# Edits to a minibinder against a Sphingomonas nucleotide-binding protein

Target, a nucleotide-binding protein from Sphingomonas: MPTFVVDANVMVSAMLGRSLPLLLDIALESVLLTPMPMIFEAKHAIAQRRGADAAARVDGLLELIAPVQPFAFVHCEAEARARLEAGGQSDWPVLATALAFDAEIWSRDVDFFGIGVAVWTTRNISRAIPVRTNRNHGATDG

Starting design, an 89-residue minibinder: SEEGYRRIKRILRRLIRYVDEGKPDEEILSLALALVRVIKRFRMGDEFIDQAKKILKVLEDEDYDPEELKRLFREFLRVTEEEERRDAQ

The site is largely helical. Target Leu20, Leu24, Leu28, Leu61 and Leu64 form a nonpolar surface, accompanied by the charges of target Asp25, Arg57 and Glu63. The binder meets it with helices 2 and 3.

All structures are computed, and each edit's effect on binding is likewise calculated rather than measured. Edits are always to the binder and are made on the current lead, initially the starting design.

## Variant 1

The binder with Ala52Pro, Leu56Met, Lys57Val and Glu60Asp is predicted to be a far weaker hit than the current lead. The original helix 3 residues lie along the target between Arg18 and Leu24. The variant cannot be placed reliably, so its contacts are unknown. Proline may disrupt the helix, but its effect is not isolated.

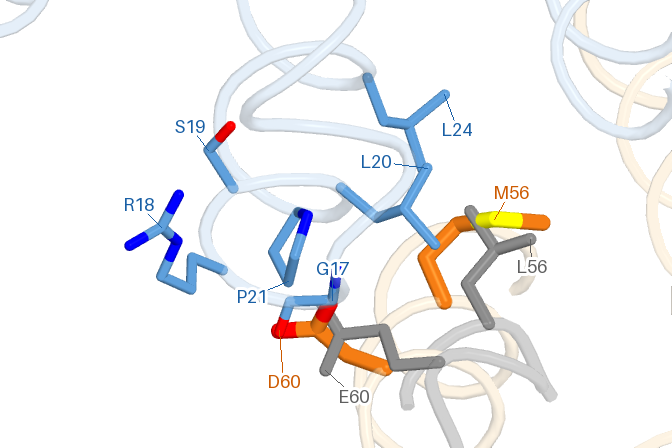
Glu60Asp and Leu56Met near target Arg18, Leu20 and Leu24, with old side chains gray, new ones orange and target residues blue. The close-ups each come from a single predicted structure, whose polar contacts are dashed; the discussion ignores those that don't recur across predictions.

## Variant 2

The modelled grip of the Leu33Phe, Ile49Phe variant loosens. On helix 2, Phe33 adds contacts with target Leu20, Leu24 and Leu64; on helix 3, Phe49 reaches beyond target Leu28 to Leu24 and Asp25. However, binder Asp25 loses its salt bridge to target Arg57, and binder Leu29 leaves target Met15. The larger rings may gain contact at the expense of the surrounding fit.

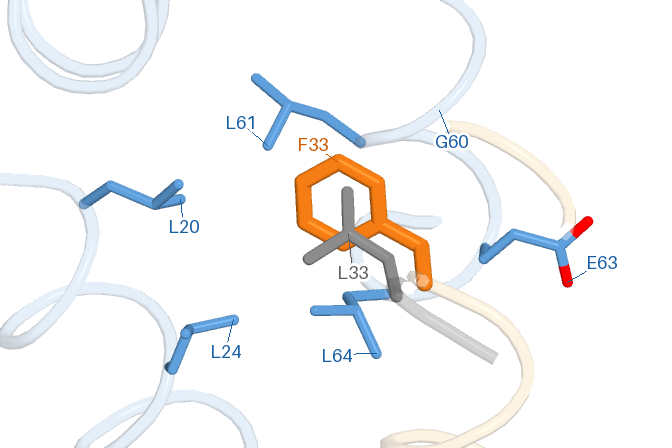
Leu33Phe among target Leu20, Leu24, Gly60, Leu61 and Leu64.

## Variant 3

Introduced into the current lead, Asp25Asn, Val36Leu, Ala52Gly and Glu60Ala produce a large predicted loss in binding. No dependable complex emerges. The edits remove the charge paired with target Arg57 and the carboxylate beside the backbone of target Ser19 and Leu20. Either loss could matter, as could glycine's tendency to destabilize helices.

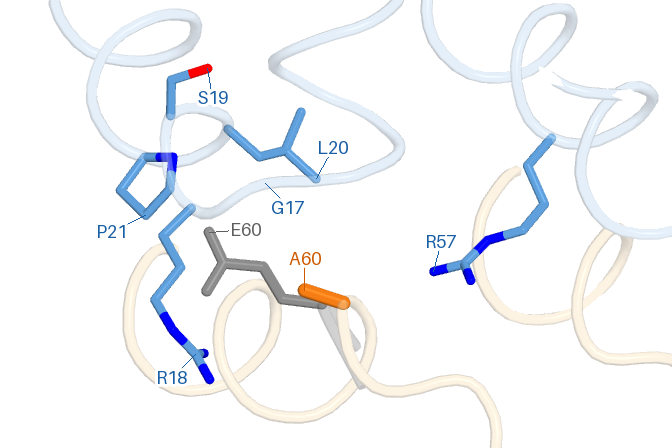
Glu60Ala beside target Arg18, Ser19 and Leu20.

## Variant 4

Leu59Val and Glu60Asp, both in helix 3, seem unfavorable to computed binding. The shorter Asp60 gives up hydrogen bonds to the backbone of target Ser19 and Leu20 and pairs with target Arg57. That arginine loses its links to binder Asp25 and the backbone of binder residue 59, apparently a poor exchange.

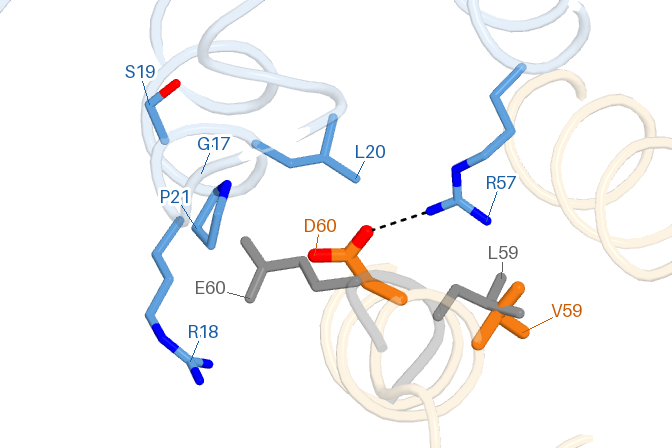
Glu60Asp and Leu59Val with target Ser19, Leu20 and Arg57.

## Variant 5

The binder with Asp25Phe and Glu26Asp is a far weaker predicted hit. The salt bridge to target Arg57 moves along helix 2 from position 25 to 26, while Phe25 rests against the arginine. Binder Glu62 also pairs with it, but binder Leu29 and Leu59 lose their hold on it. The arrangement around this arginine may matter more than nearby charge alone.

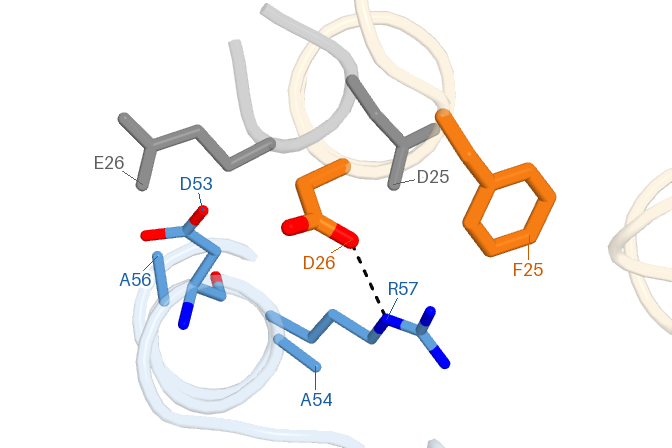
Glu26Asp and Asp25Phe near target Ala56 and Arg57.

## Variant 6

With Lys53Phe and Glu60Asp, the predicted grip loosens. Phe53, in helix 3, touches target Pro21, Leu24 and His137 but cannot keep lysine's salt bridge to target Asp25. Binder Asp60 retains the hydrogen bond to target Leu20 and loses that to Ser19. Either polar loss could contribute.

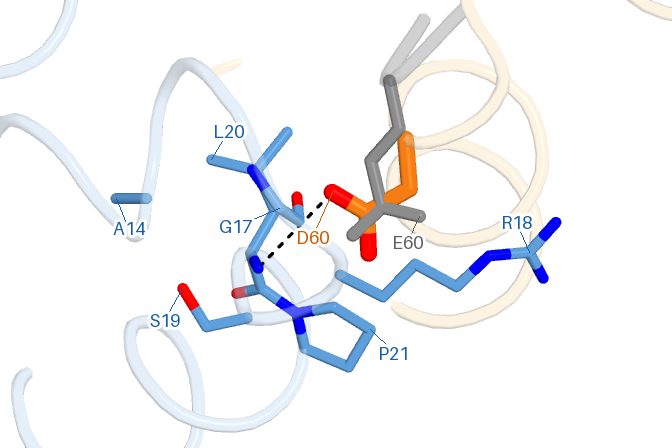
Glu60Asp against target Arg18, Ser19 and Leu20.

## Variant 7

Introducing Leu33Tyr, Val36Ile, Lys53Arg and Glu62Ser produces a large loss in computed binding, and the binder's placement becomes uncertain. In the current lead, Leu33 lies against target Gly60 and Leu61, and Val36 against target Leu24 and Leu64. Extra bulk may crowd this face of helix 2.

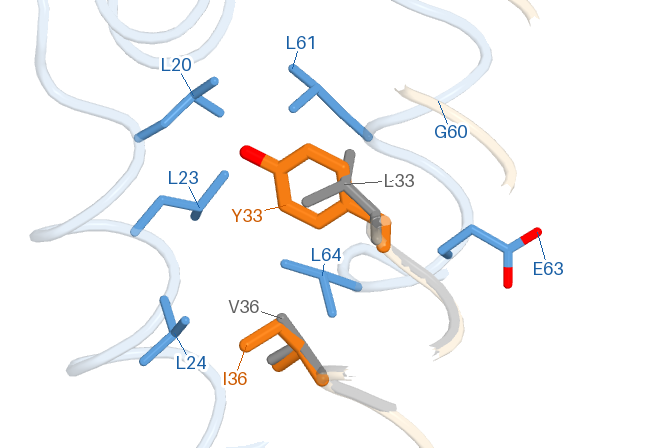
Leu33Tyr and Val36Ile, laid onto the earlier design's pose, near target Leu24, Gly60 and Leu64.

## Variant 8

Together, Asp25Glu, Lys40Phe, Ile49Val and Lys53His appear strongly unfavorable to predicted binding. Binder Lys40, in helix 2, originally hydrogen-bonds to the backbone of target Ala27 and Ser30, which a phenyl ring cannot do. The salt-bridging binder positions 25 and 53 also change, and without a trustworthy structure the cause stays unresolved.

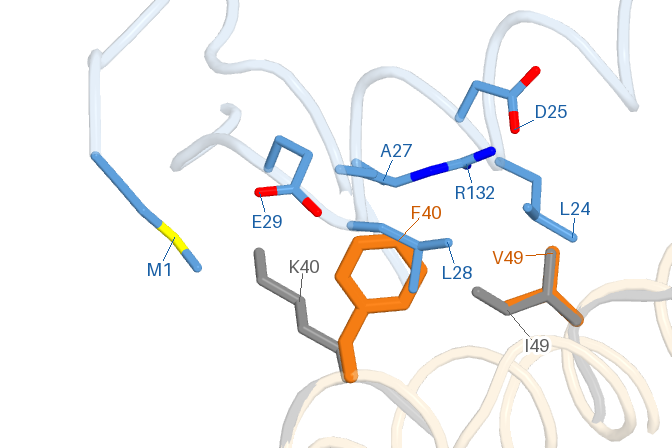
Lys40Phe and Ile49Val, superimposed on the earlier design's pose, near target Met1, Ala27 and Leu28.

## Variant 9

The binder with Ile49Val and Lys53Leu is expected to be a far weaker hit. Val49 still meets target Leu28. Leu53 keeps target Leu24 and adds Pro21, but the salt bridge to target Asp25 disappears. That lost charge pair is a plausible cause, although the smaller residue 49 may contribute.

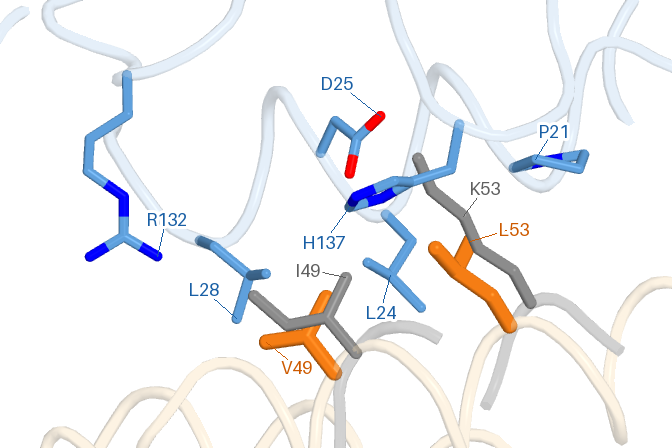
Lys53Leu and Ile49Val with target Pro21, Leu24, Asp25 and Leu28.

## Variant 10

The computed grip of the Asp25Gln, Glu60Leu variant loosens greatly, and no convincing binding mode is found. Both edits neutralize acids, one paired with target Arg57 and the other bonded to the target loop at Ser19 and Leu20. These polar anchors may help position the binder.

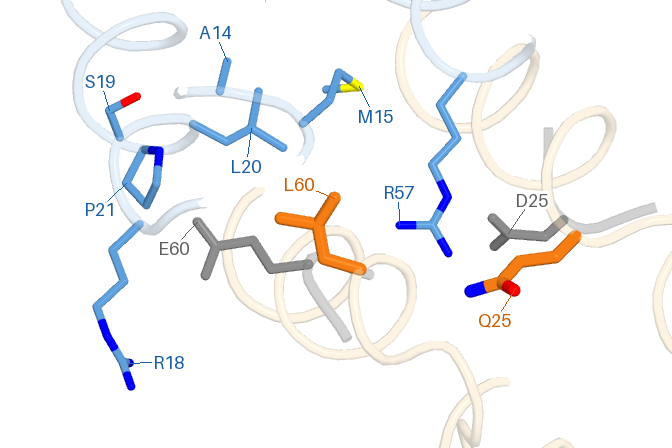
Glu60Leu and Asp25Gln near target Ser19, Leu20 and Arg57.

## Variant 11

In the current lead, Ile39Met and Leu59Asp produce a large predicted loss in binding. Met39, in helix 2, preserves contact with target Leu28, but Asp59 lacks leucine's backbone hydrogen bond to target Arg57. The binder shifts, and its Asp25 and Leu29 also leave that arginine. New packing on target Leu24, Ala27 and Leu61 apparently does not compensate.

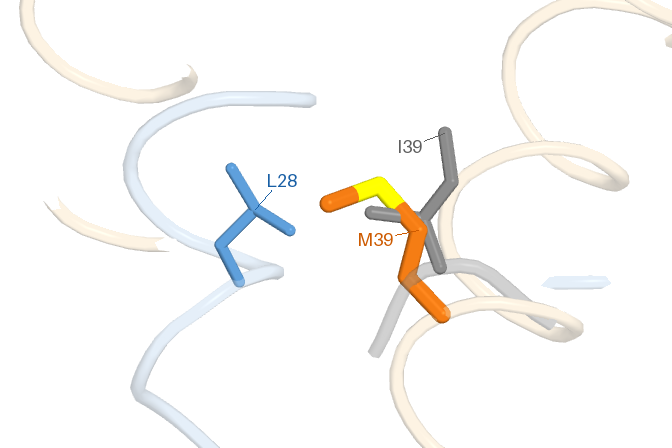
Ile39Met beside target Leu28.

## Variant 12

Phe48Ile and Glu62Met seem favorable to modelled binding, and this variant becomes the current lead. Binder loop residue Glu62 only grazes target Ala54 and Arg57, whereas methionine settles against both and against target Asp53. The backbone of binder Glu60 also gains a hydrogen bond to target Arg57.

A flexible, uncharged side chain plausibly suits this patch better than an acid close to target Asp53. Binder residue 48, in helix 3, has no lasting target contact before or after, but could act indirectly.

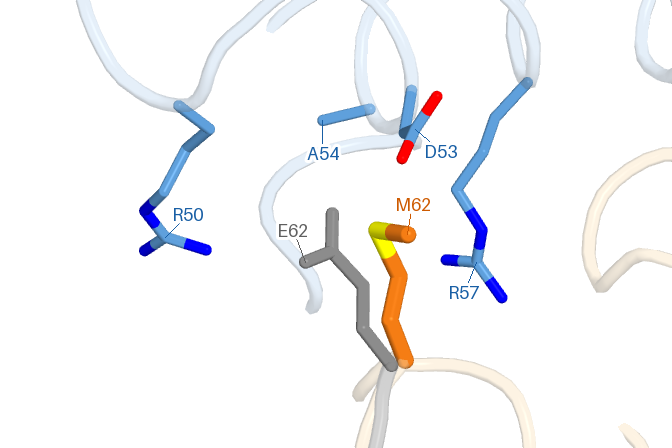
Glu62Met with target Asp53, Ala54 and Arg57.

## Variant 13

The binder with Lys53Ile and Lys57Arg is a weaker predicted hit than the current lead. Ile53 keeps target Leu24 but forfeits the bridge to target Asp25, while binder residue 57 remains peripheral. Binder Asp46 gains a bridge to target Arg135, and binder Glu60 loses its hydrogen bond to target Leu20. The result again suggests a role for positive charge at position 53.

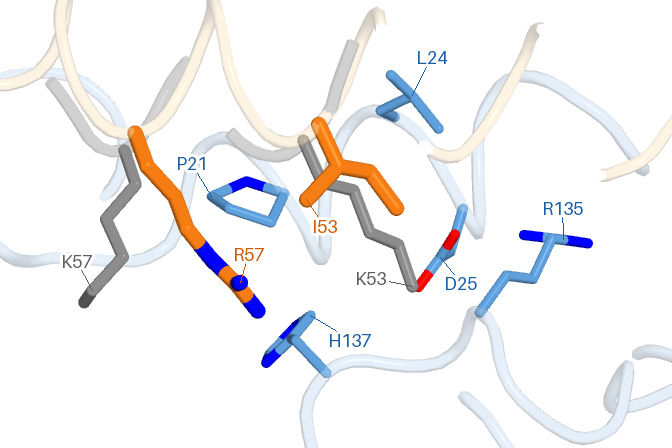
Lys53Ile and Lys57Arg near target Pro21, Leu24, Asp25 and His137.

## Variant 14

With Asp25Ala and Ile39Val, the expected grip loosens sharply. Both helix 2 side chains shrink: Ala25 no longer engages target Arg57, and Val39 scarcely reaches target Leu28. Binder Glu26 also comes close to the like-charged target Asp53. Lost pairing, thinner packing and repulsion may all play a part.

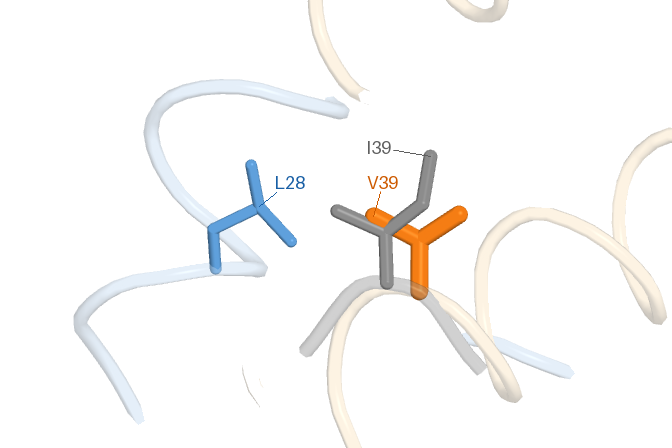
Ile39Val opposite target Leu28.

## Variant 15

Introducing Lys53Arg and Arg86Met produces essentially no net change in predicted binding, and neither is kept. Arg53 trades packing on target Leu24 for Pro21 while preserving the bridge to target Asp25. Binder residue 86, in helix 4, does not engage the target. Binder Glu60 loses the same hydrogen bond as in variant 13, so the retained charge may explain the difference between them.

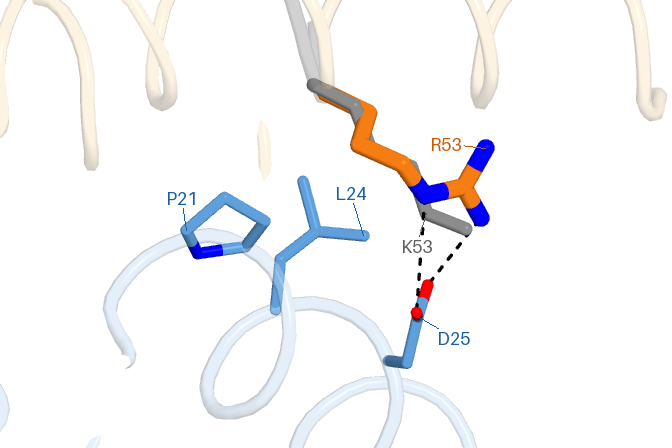
Lys53Arg with target Pro21, Leu24 and Asp25.

## Variant 16

Glu26His and Glu47Pro appear favorable to computed binding, and both are carried forward. His26 rests on target Ala56 just as glutamate does, and position 47, in helix 3, makes no persistent target contact. The contacts do not explain the gain. Removing negative charge near target Asp53 is one possibility.

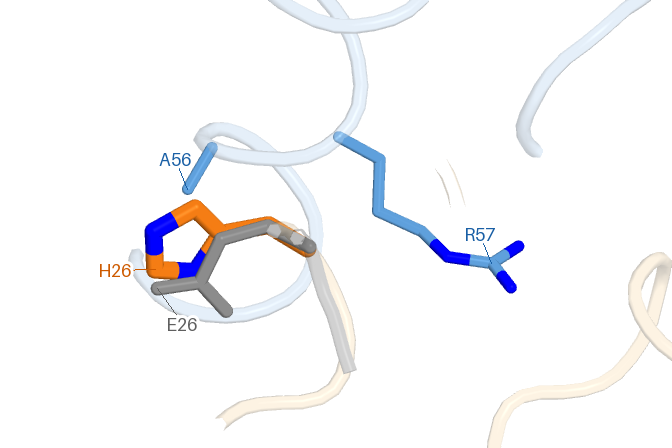
Glu26His beside target Ala56 and Arg57.

## Variant 17

The binder with Leu29Asp, Ser30His, Lys40Ser and Ile49Trp is predicted to be a far weaker hit, with no reliable docked structure. The edits put a charge where leucine meets target Met15, shorten the side chain that reaches the backbone of target Ala27 and Ser30, and add bulk beside target Gly60 and Leu28. Any of these could be costly.

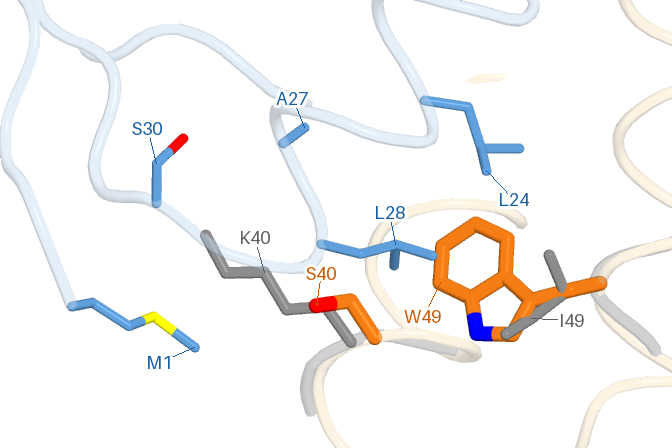
Lys40Ser and Ile49Trp, laid onto the earlier design's pose, near target Ala27, Leu28 and Ser30.

## Variant 18

The modelled grip of the Ala34Arg, Phe42Tyr, Lys57Ile, Phe76Met variant tightens, making it the current lead. On helix 2, Ala34 hardly reaches target Glu63, whereas arginine lies against it and forms a salt bridge. On helix 3, Ile57 turns a glancing contact with target Pro21 into nonpolar packing. Both changes plausibly help, though neither is isolated. Binder residues 42 and 76 remain without stable target contacts.

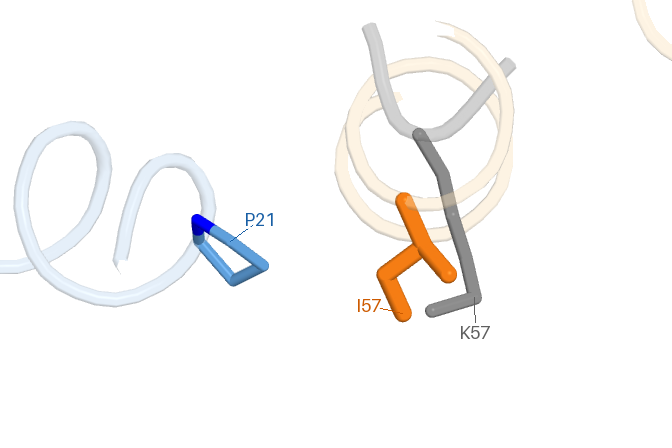
Lys57Ile against target Pro21.

## Variant 19

Introduced into the current lead, Ile49Lys and Glu60Phe produce a predicted loss in binding. Lys49 keeps target Leu28 and gains a bridge to target Glu29. Phe60 exchanges hydrogen bonds with target Ser19, Leu20 and Arg57 for packing among target Met15, Leu20, Leu61 and Leu64. The binder moves, separating its Asp25 from target Arg57 and its Leu29 from target Met15. The new contacts seem not to repay those displaced.

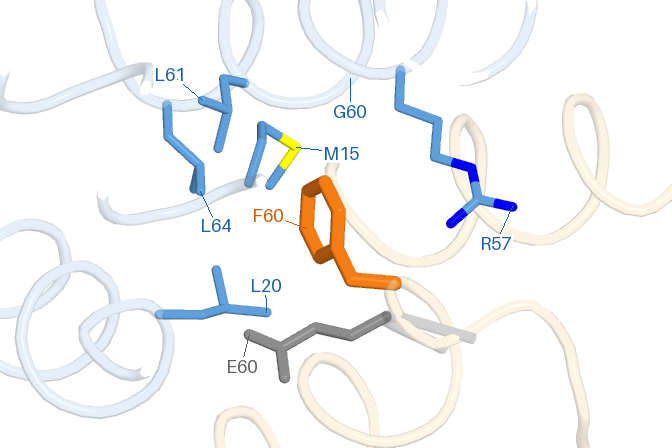
Glu60Phe, with the old binder laid onto the new pose, near target Met15, Leu20, Leu61 and Leu64.

## The final design

The best design is variant 18, predicted to bind far better than the starting design. It carries Glu26His, Ala34Arg, Phe42Tyr, Glu47Pro, Phe48Ile, Lys57Ile, Glu62Met and Phe76Met.

Final sequence: SEEGYRRIKRILRRLIRYVDEGKPDHEILSLALRLVRVIKRYRMGDPIIDQAKKILIVLEDMDYDPEELKRLFREMLRVTEEEERRDAQ

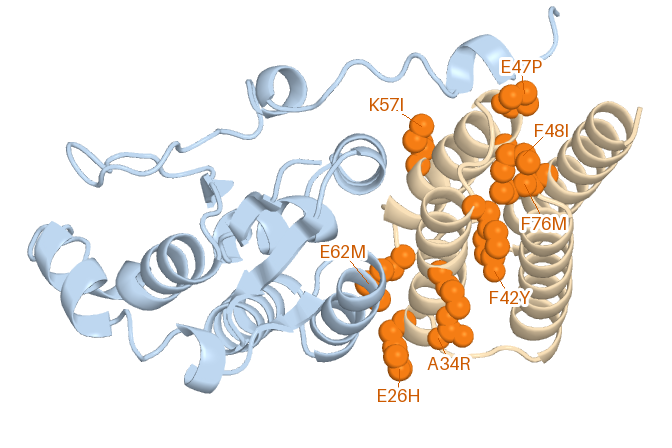
The whole final complex, with the target pale blue, the binder pale orange and side chains that differ from the start as orange spheres.

## What this target wants from a binder

The predictions favor a core of moderately sized aliphatic side chains. Binder Leu29, Leu33, Val36, Ile39, Ile49 and Leu56 cover target Met15 and the leucine-rich surface.

Around that core they favor specific polar anchors: binder Asp25 for target Arg57, a positive residue at binder position 53 for target Asp25, binder Lys40 for the backbone of target Ala27 and Ser30, and binder Glu60 for the backbone of target Ser19 and Leu20. Binder Leu59 also holds target Arg57 through its backbone.

Predicted gains leave all these residues in place. Where they add contacts, these lie mainly at the margins: binder Met62 on target Asp53, Ala54 and Arg57, binder Arg34 joining Arg37 at target Glu63, and binder Ile57 on target Pro21.

The predictions disfavor aromatic bulk at binder positions 33 and 49, uncharged residues at 25 or 53, and shortening or neutralizing Glu60. Because every variant combines edits, these preferences are inferences, best supported at binder positions 25, 53 and 60, where the pattern recurs.